The target was a DUF7344 domain-containing protein from Natrialbaceae.

Target sequence: MVSLNTVFELLSDERRRHVLYYLRDHGGEVSVEELIDTVAEWETNTPPPAIPDEFLAELELELQHVHLPKASTVEFIEYVPEDGVVRIRGAPSEFTTVVTVARLIERPTEE

Starting antibody Fv, numbered sequentially along each chain: VH: QVQLVQSGAEVKKPGASVKVSCKASGYTFTAYPIHWVRQAPGQGLEWMGRILPNSGRTKYAPRLQDRVTMTRDTSTSTVYMELSSLRSEDTAVYYCARSQQYSALGYWGQGTTVTVSS VL: DVVMTQSPLSLPVTLGQPASISCKSSQSLVQVDEPSYLHWFQQRPGQSPRRLIYKVSDRSSGVPDRFSGSGSGTDFTLKISRVEAEDVGVYYCMQTLQRTLTFGQGTRLEIK

In silico complex, binder last:
């Protein structure tokens, strides 16, 4: 069980929302580099090979120091900095429901 | 225990292609990038590119991007590197390596020798 | 691309003596006061490379404490306090600040 206040705080940042959308879609365990590429592509509408390395490096720092630590304040999301991996397991329905609705509003195209 | 096991040695003629496999075990295959690094005889290490196994997205070294293709099969936990239009200077040992903290390649395959000769 | 330059390229050392290998990058590897994205690899004759040190100074599991790394910005050093016979091989630095990874040319350590 997770409070609505916590869920809305996690969703309060655009980059962090895209991290959460990706984790919802790919459950289990994902690399930070996957998250960097995914967020960068969403933010720029540009495939990652064409995105400048300095943009990706700045994004990596923000994910590592702000978004992933904040996302991992909930027990169902774990950030493992040593391995460069994020895990999500057993996300409660209130989290997945709100994330699903937020994703639909932000990206109205079907899946 | 993390293991990366590569396919066997290959002998090719100039102009041909080679496809080297790297089978991963002992960890969540889709969670960690796989890189390819080659080493010509008596030379240093040259990074070729990497693949993100979950999405299949790739990044290639600029010198090789016209000739290299990396793919994966998540059902077999296997990554493939294909190098086309082979030249004699492509003779090398080809390694796969798994990314770890800060992309510092922490686990390496045993290497695959590719010989390009006429 | 970040160019990594090692020196010396050949390093003959007497057993039991210290060894020092320099690695310089064409641009700073420091990011927001973090340790630089600089790593060291050892390749023994006939073997795959092995990660020795990551993030400038953190030893990989199983690496003896006679190996140490230091440096910041563009200048980095790998030191071996007392060279042993099994240390023969080639040592590479590598940067991961950029998504295009680059290695130094390698330093061949030999026992003289």
């Amino acid at each position: 069980m997770v409070s609505l206040n916590t869920v809305f705080e996690l969703l309060s940042d655009e980059r962090r929302r895209h991290v959460l959308y990706y984790l919802r879609d790919h459950g289990g365990e994902v690399s930070v580099e996957e998250l960097i590429d995914t967020v960068a592509e969403w933010e720029t509408n540009t495939p990652p090979p064409a995105i400048p390395d300095e943009f990706l490096a700045e994004l990596e720092l923000e994910l590592q120091h702000v978004h992933l630590p904040k996302a991992s304040t909930v027990e169902f999301i774990e950030y493992v900095p040593e391995d460069g991996v994020v895990r999500i397991r057993g996300a409660p329905s209130e989290f997945t429901t709100v994330v699903t609705v937020a994703r639909l509003i932000e990206r109205p195209t079907e899946e | 225990q993390v293991q990366l096991v590569q396919s066997g040695a290959e002998v090719k003629k100039p102009g041909a292609s080679v496809k080297v496999s790297c089978k991963a075990s002992g960890y969540t295959f889709t969670a960690y990038p796989i890189h390819w690094v080659r080493q010509a005889p008596g030379q240093g290490l040259e990074w070729m590119g990497r693949i993100l196994p979950n999405s299949g997205r790739t990044k290639y070294a600029p010198r090789l991007q016209d000739r290299v293709t990396m793919t994966r099969d998540t059902s077999t936990s296997t990554v493939y590197m294909e190098l086309s239009s082979l030249r004699s200077e492509d003779t090398a040992v080809y390694y796969c390596a798994r990314s770890q903290q800060y992309s510092a390649l922490g686990y390496w395959g045993q290497g695959t020798t590719v010989t390009v000769s006429s | 691309d970040v160019v990594m330059t090692q020196s010396p390229l050949s390093l003959p050392v007497t057993l039991g003596q210290p060894a020092s290998i320099s690695c310089k990058s064409s641009q700073s590897l420091v990011q927001v006061d973090e340790p630089s994205y600089l790593h060291w690899f050892q390749q023994r004759p006939g073997q795959s490379p092995r990660r020795l040190i990551y993030k400038v100074s953190d030893r990989s599991s199983g690496v003896p404490d006679r190996f140490s790394g230091s440096g910041s910005g563009t200048d980095f050093t790998l030191k071996i306090s007392r060279v042993e016979a099994e240390d023969v091989g080639v040592y590479y630095c590598m940067q991961t600040l950029q998504r295009t990874l680059t290695f130094g040319q390698g330093t061949r350590l030999e026992i003289k």

All structures and effects described here were computed by a prediction model, not measured.

## Design 1: heavy Y32A

Heavy Y32A, in CDR-H1, was predicted to impair binding. The tyrosine had rested against target D83 and V85; with alanine, the antibody could not be placed reliably. A methyl group probably covered too little of that surface. The starting antibody remained the incumbent.

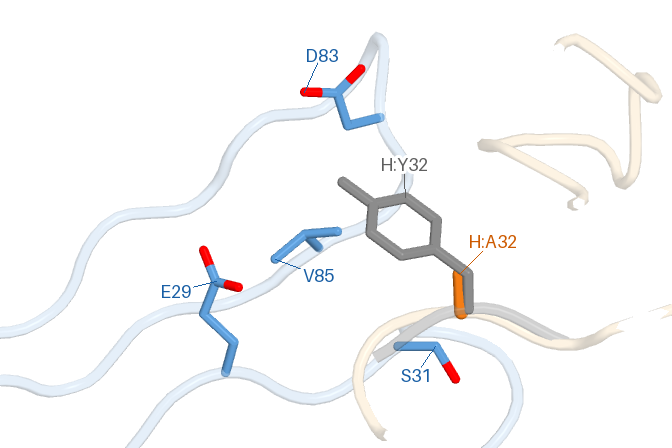
Heavy Y32A, with the old side chain gray, the new one orange, and target E29, S31, D83 and V85 blue. These views use one predicted model apiece and draw its polar contacts as dashes; the text counts only contacts that most of the models share.

## Design 2: heavy Q101G

With heavy Q101G, in CDR-H3, the modelled interaction got much stronger. Glutamine had packed against target E82, whereas glycine formed a backbone-to-backbone hydrogen bond with it. Heavy Y32 also gained a hydrogen bond to target E29. Removing the side chain plausibly let the loop approach closely enough for the main chains to pair. This design became the incumbent.

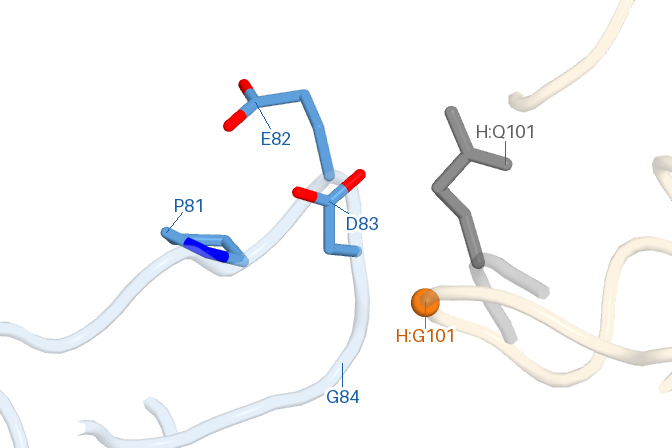
Heavy Q101G beside target P81, E82, D83 and G84.

## Design 3: light L97M

Light L97M, in CDR-L3, left predicted binding about the same. Neither leucine nor methionine kept a consistent contact with the target, which fits a neutral exchange, although heavy T28 picked up packing against target E29. The mutation was not kept.

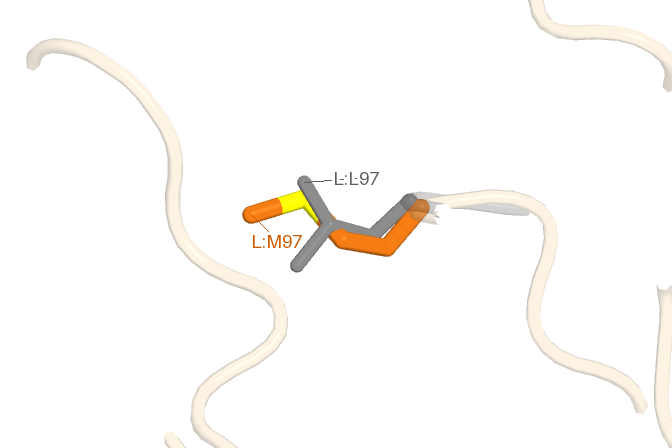
Light L97M, with no target residue near enough to draw.

## Design 4: heavy Q100H and G101V

Together, heavy Q100H and G101V made the modelled interaction much weaker. In the incumbent's CDR-H3, Q100 had packed against and hydrogen-bonded to target D83, while G101 paired with the backbone of target E82. The variant had no dependable binding geometry. Branched valine may have obstructed the close backbone approach, but the two effects were not separated. Both mutations were dropped.

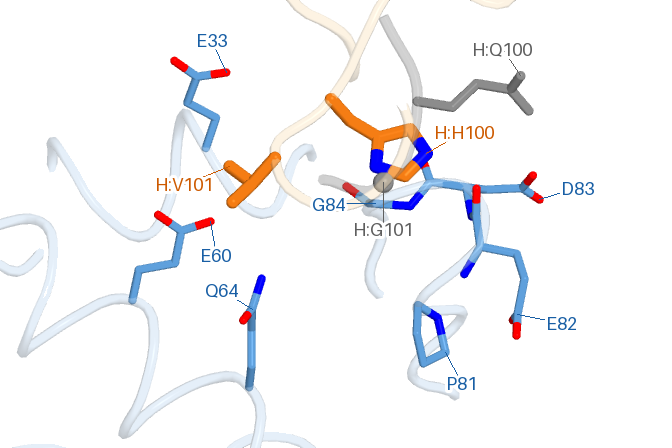
Heavy Q100H and G101V laid onto the incumbent's pose, near target P81, E82, D83 and G84.

## Design 5: light Q31H

Light Q31H, in CDR-L1, was predicted to improve binding. Histidine lay against L61 on a target helix, as glutamine had. Elsewhere, heavy N54 lost its packing against target E34, and heavy S55 lost a backbone hydrogen bond to the same residue. A flat ring may suit the leucine surface better, though the contacts did not clearly explain the gain. The new incumbent carried heavy Q101G and light Q31H.

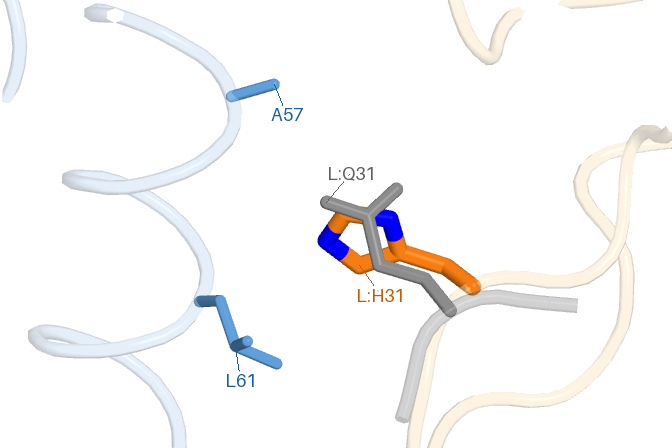
Light Q31H beside target A57 and L61.

## Design 6: heavy Y32F and light D33N

The modelled interaction was essentially unchanged by heavy Y32F with light D33N. Phenylalanine preserved the packing against target D83 and V85 but, lacking the hydroxyl, gave up the hydrogen bond to target E29. Light position 33, in CDR-L1, had no lasting target contact before or after. This suggested that the tyrosine's hydroxyl was dispensable. The incumbent stayed.

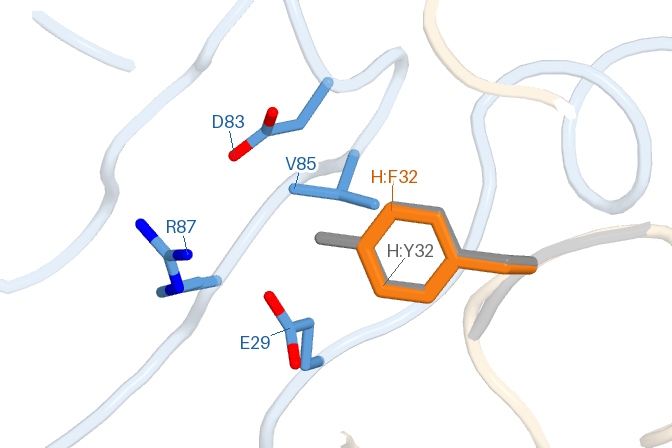
Heavy Y32F among target E29, D83, V85 and R87.

## Design 7: heavy Y32R and light R99K

Combining heavy Y32R with light R99K was predicted to impair binding severely. The mutations replaced both the ring over target D83 and V85 and the CDR-L3 arginine that formed salt bridges with target E33 and D37. No trustworthy arrangement of the complex emerged. Lysine keeps the charge but lacks arginine's broad guanidinium group, so it may span neighbouring carboxylates less well. This design alone could not apportion the loss, and it was discarded.

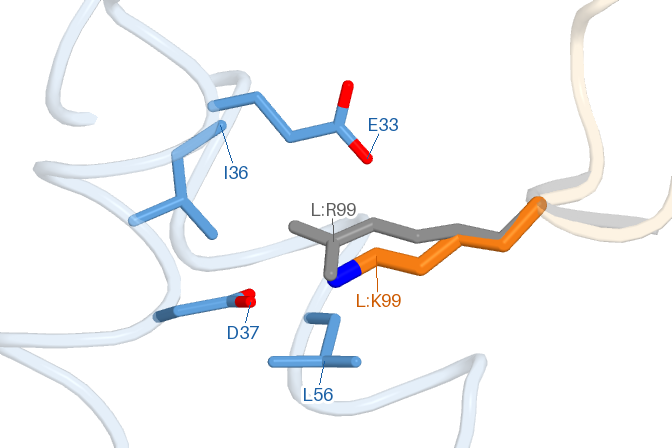
Light R99K laid onto the incumbent's pose, near target E33, I36, D37 and L56.

## Design 8: heavy A31R and L52K

The modelled interaction got far weaker with heavy A31R and L52K. In CDR-H1, alanine had simply packed against target E29; arginine formed salt bridges with target E29 and E34. In CDR-H2, lysine traded leucine's packing against target E33 and E34 for salt bridges with E33 and D37.

However, the antibody shifted on the target. Heavy T28 and Y32 lost their hydrogen bonds to target E29, and Y32 came away from target D83. Complementary charges apparently did not compensate for the disturbed fit, and neither mutation was retained.

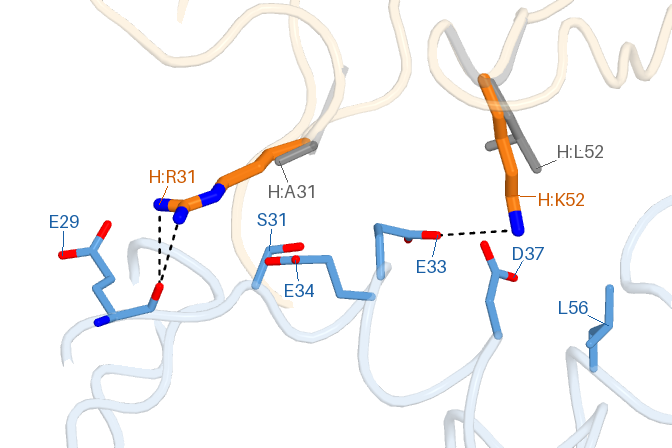
Heavy A31R and L52K near target E29, S31, E33, E34 and D37, with the old binder laid onto the new pose.

## Design 9: heavy Y102L

Heavy Y102L, in CDR-H3, weakened the modelled interaction. Tyrosine had only grazed target Q64 and P81, and leucine made similarly marginal contact with target E60 and Q64. Light E34 also lost its hydrogen bond to target H65. The tyrosine may have helped position neighbouring loops, since its direct contacts explained little. The incumbent stood.

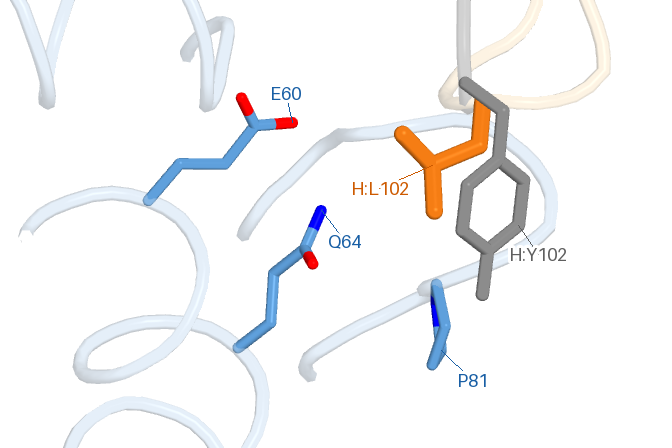
Heavy Y102L near target E60, Q64 and P81.

## Design 10: heavy A31H

A large impairment of binding was predicted for heavy A31H. Alanine had fitted against E29 on a target strand, while histidine left the antibody's placement uncertain. Taken with the shift in design 8, this suggested little room for a bulky side chain here. Alanine was kept.

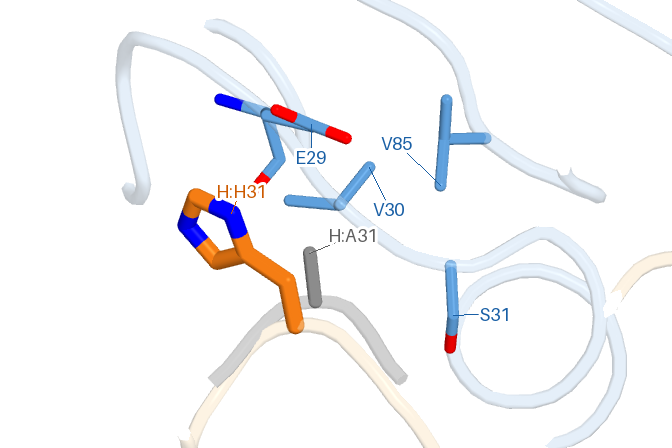
Heavy A31H beside target E29, V30, S31 and V85.

## Design 11: heavy Y32I

Heavy Y32I made the modelled interaction much weaker. Isoleucine still touched target V85, but lost tyrosine's packing against target D83 and its hydrogen bond to target E29. Heavy A31 and P33 gained contacts with target S31, while heavy R57 lost a salt bridge to target E34. Hydrophobicity alone seemed insufficient without a ring's reach and flat shape. The incumbent was unchanged.

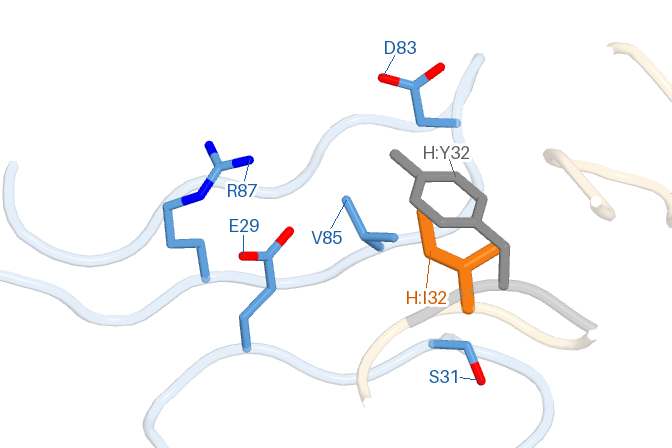
Heavy Y32I among target E29, S31, D83, V85 and R87.

## Design 12: heavy Y32R

On its own, heavy Y32R was predicted to impair binding. Arginine kept the packing against target V85 and formed salt bridges with target E29 and D83, and heavy S55 regained its backbone hydrogen bond to target E34. Yet the new positive charge sat close to target R87. That repulsion and the missing ring probably outweighed the gains, and the mutation was set aside. The loss was smaller than in design 7, implying that light R99K had added to the damage there.

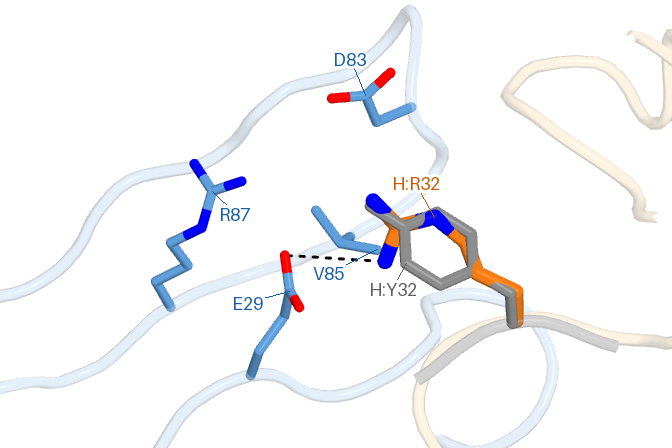
Heavy Y32R among target E29, D83, V85 and R87.

## Design 13: heavy Y32D

With heavy Y32D, the modelled interaction got far weaker. Tyrosine had contacted target E29, D83 and V85, whereas the aspartate variant yielded no convincing complex. A short, negative side chain would be expected to lose the packing and repel the nearby acids. Tyrosine stayed.

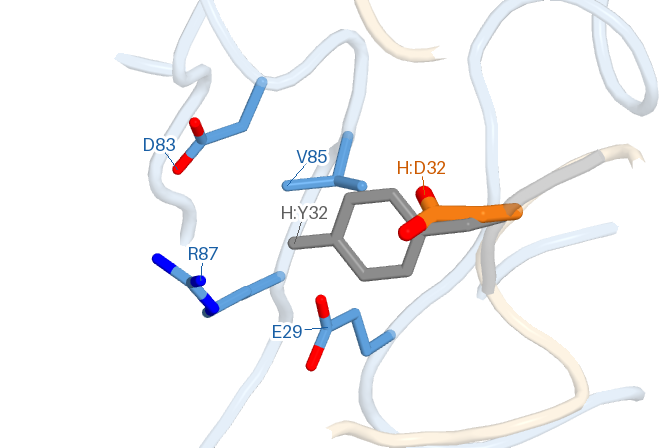
Heavy Y32D near target E29, D83, V85 and R87.

## Design 14: heavy G101P

Heavy G101P was predicted to impair binding sharply. Glycine had hydrogen-bonded to the main chain of target E82; with proline, the binding orientation was unresolved. Proline has no amide hydrogen and restricts backbone shape, either of which could prevent that pairing. The incumbent kept its glycine.

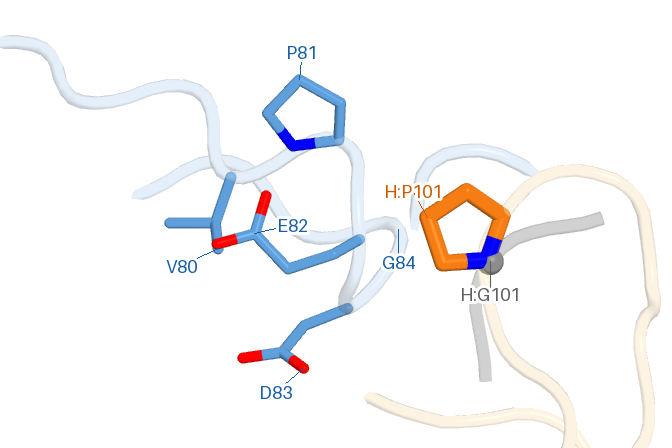
Heavy G101P beside target V80, P81, E82, D83 and G84.

## Design 15: heavy L52F and R57I

Heavy L52F and R57I, both in CDR-H2, made the modelled interaction stronger. Phenylalanine extended leucine's packing against target E33 and E34 to D37. Isoleucine made no persistent contact, giving up arginine's salt bridges with target E34 and E41, its hydrogen bond to T38 and its packing against D37 and P48.

Elsewhere, heavy S103 gained a hydrogen bond to target E33, and light R99 a salt bridge with target E60. Heavy R50 lost its salt bridge with target D37, and heavy N54 its hydrogen bond to target Y22. Broader packing along the helix may have outweighed the lost polar contacts, but neither mutation was tested alone. Both were carried forward.

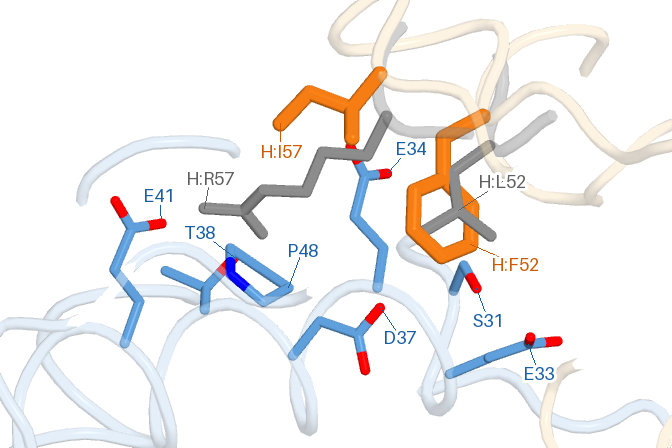
Heavy L52F and R57I near target E33, E34, D37, T38, E41 and P48.

## What the predictions favored

Design 15 was the best overall, with a much stronger modelled interaction than the start. It carried heavy L52F, R57I and Q101G, plus light Q31H.

Final sequence: VH: QVQLVQSGAEVKKPGASVKVSCKASGYTFTAYPIHWVRQAPGQGLEWMGRIFPNSGITKYAPRLQDRVTMTRDTSTSTVYMELSSLRSEDTAVYYCARSQGYSALGYWGQGTTVTVSS VL: DVVMTQSPLSLPVTLGQPASISCKSSQSLVHVDEPSYLHWFQQRPGQSPRRLIYKVSDRSSGVPDRFSGSGSGTDFTLKISRVEAEDVGVYYCMQTLQRTLTFGQGTRLEIK

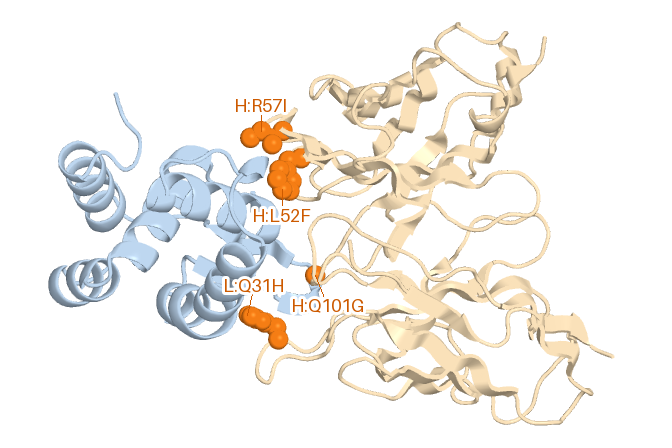
The final complex, with the target pale blue, the binder pale orange and side chains that differ from the start as orange spheres.

The predictions favored glycine at heavy 101, paired with the backbone of target E82 and D83, and an aromatic ring at heavy 32 over target D83 and V85. Small alanine suited heavy 31, beside target E29. At the acidic helix, they favored arginine at light 99, bridging target E33 and D37, and phenylalanine at heavy 52 in combination with isoleucine at heavy 57. Histidine at light 31 suited target A57 and L61, and tyrosine was preferred to leucine at heavy 102.

They disfavored larger or rigid residues at heavy 101, bulk at heavy 31 and non-aromatic replacements at heavy 32. Although this target surface was acidic, designs that added arginine or lysine were predicted to impair binding, suggesting that a close fit mattered more than extra salt bridges.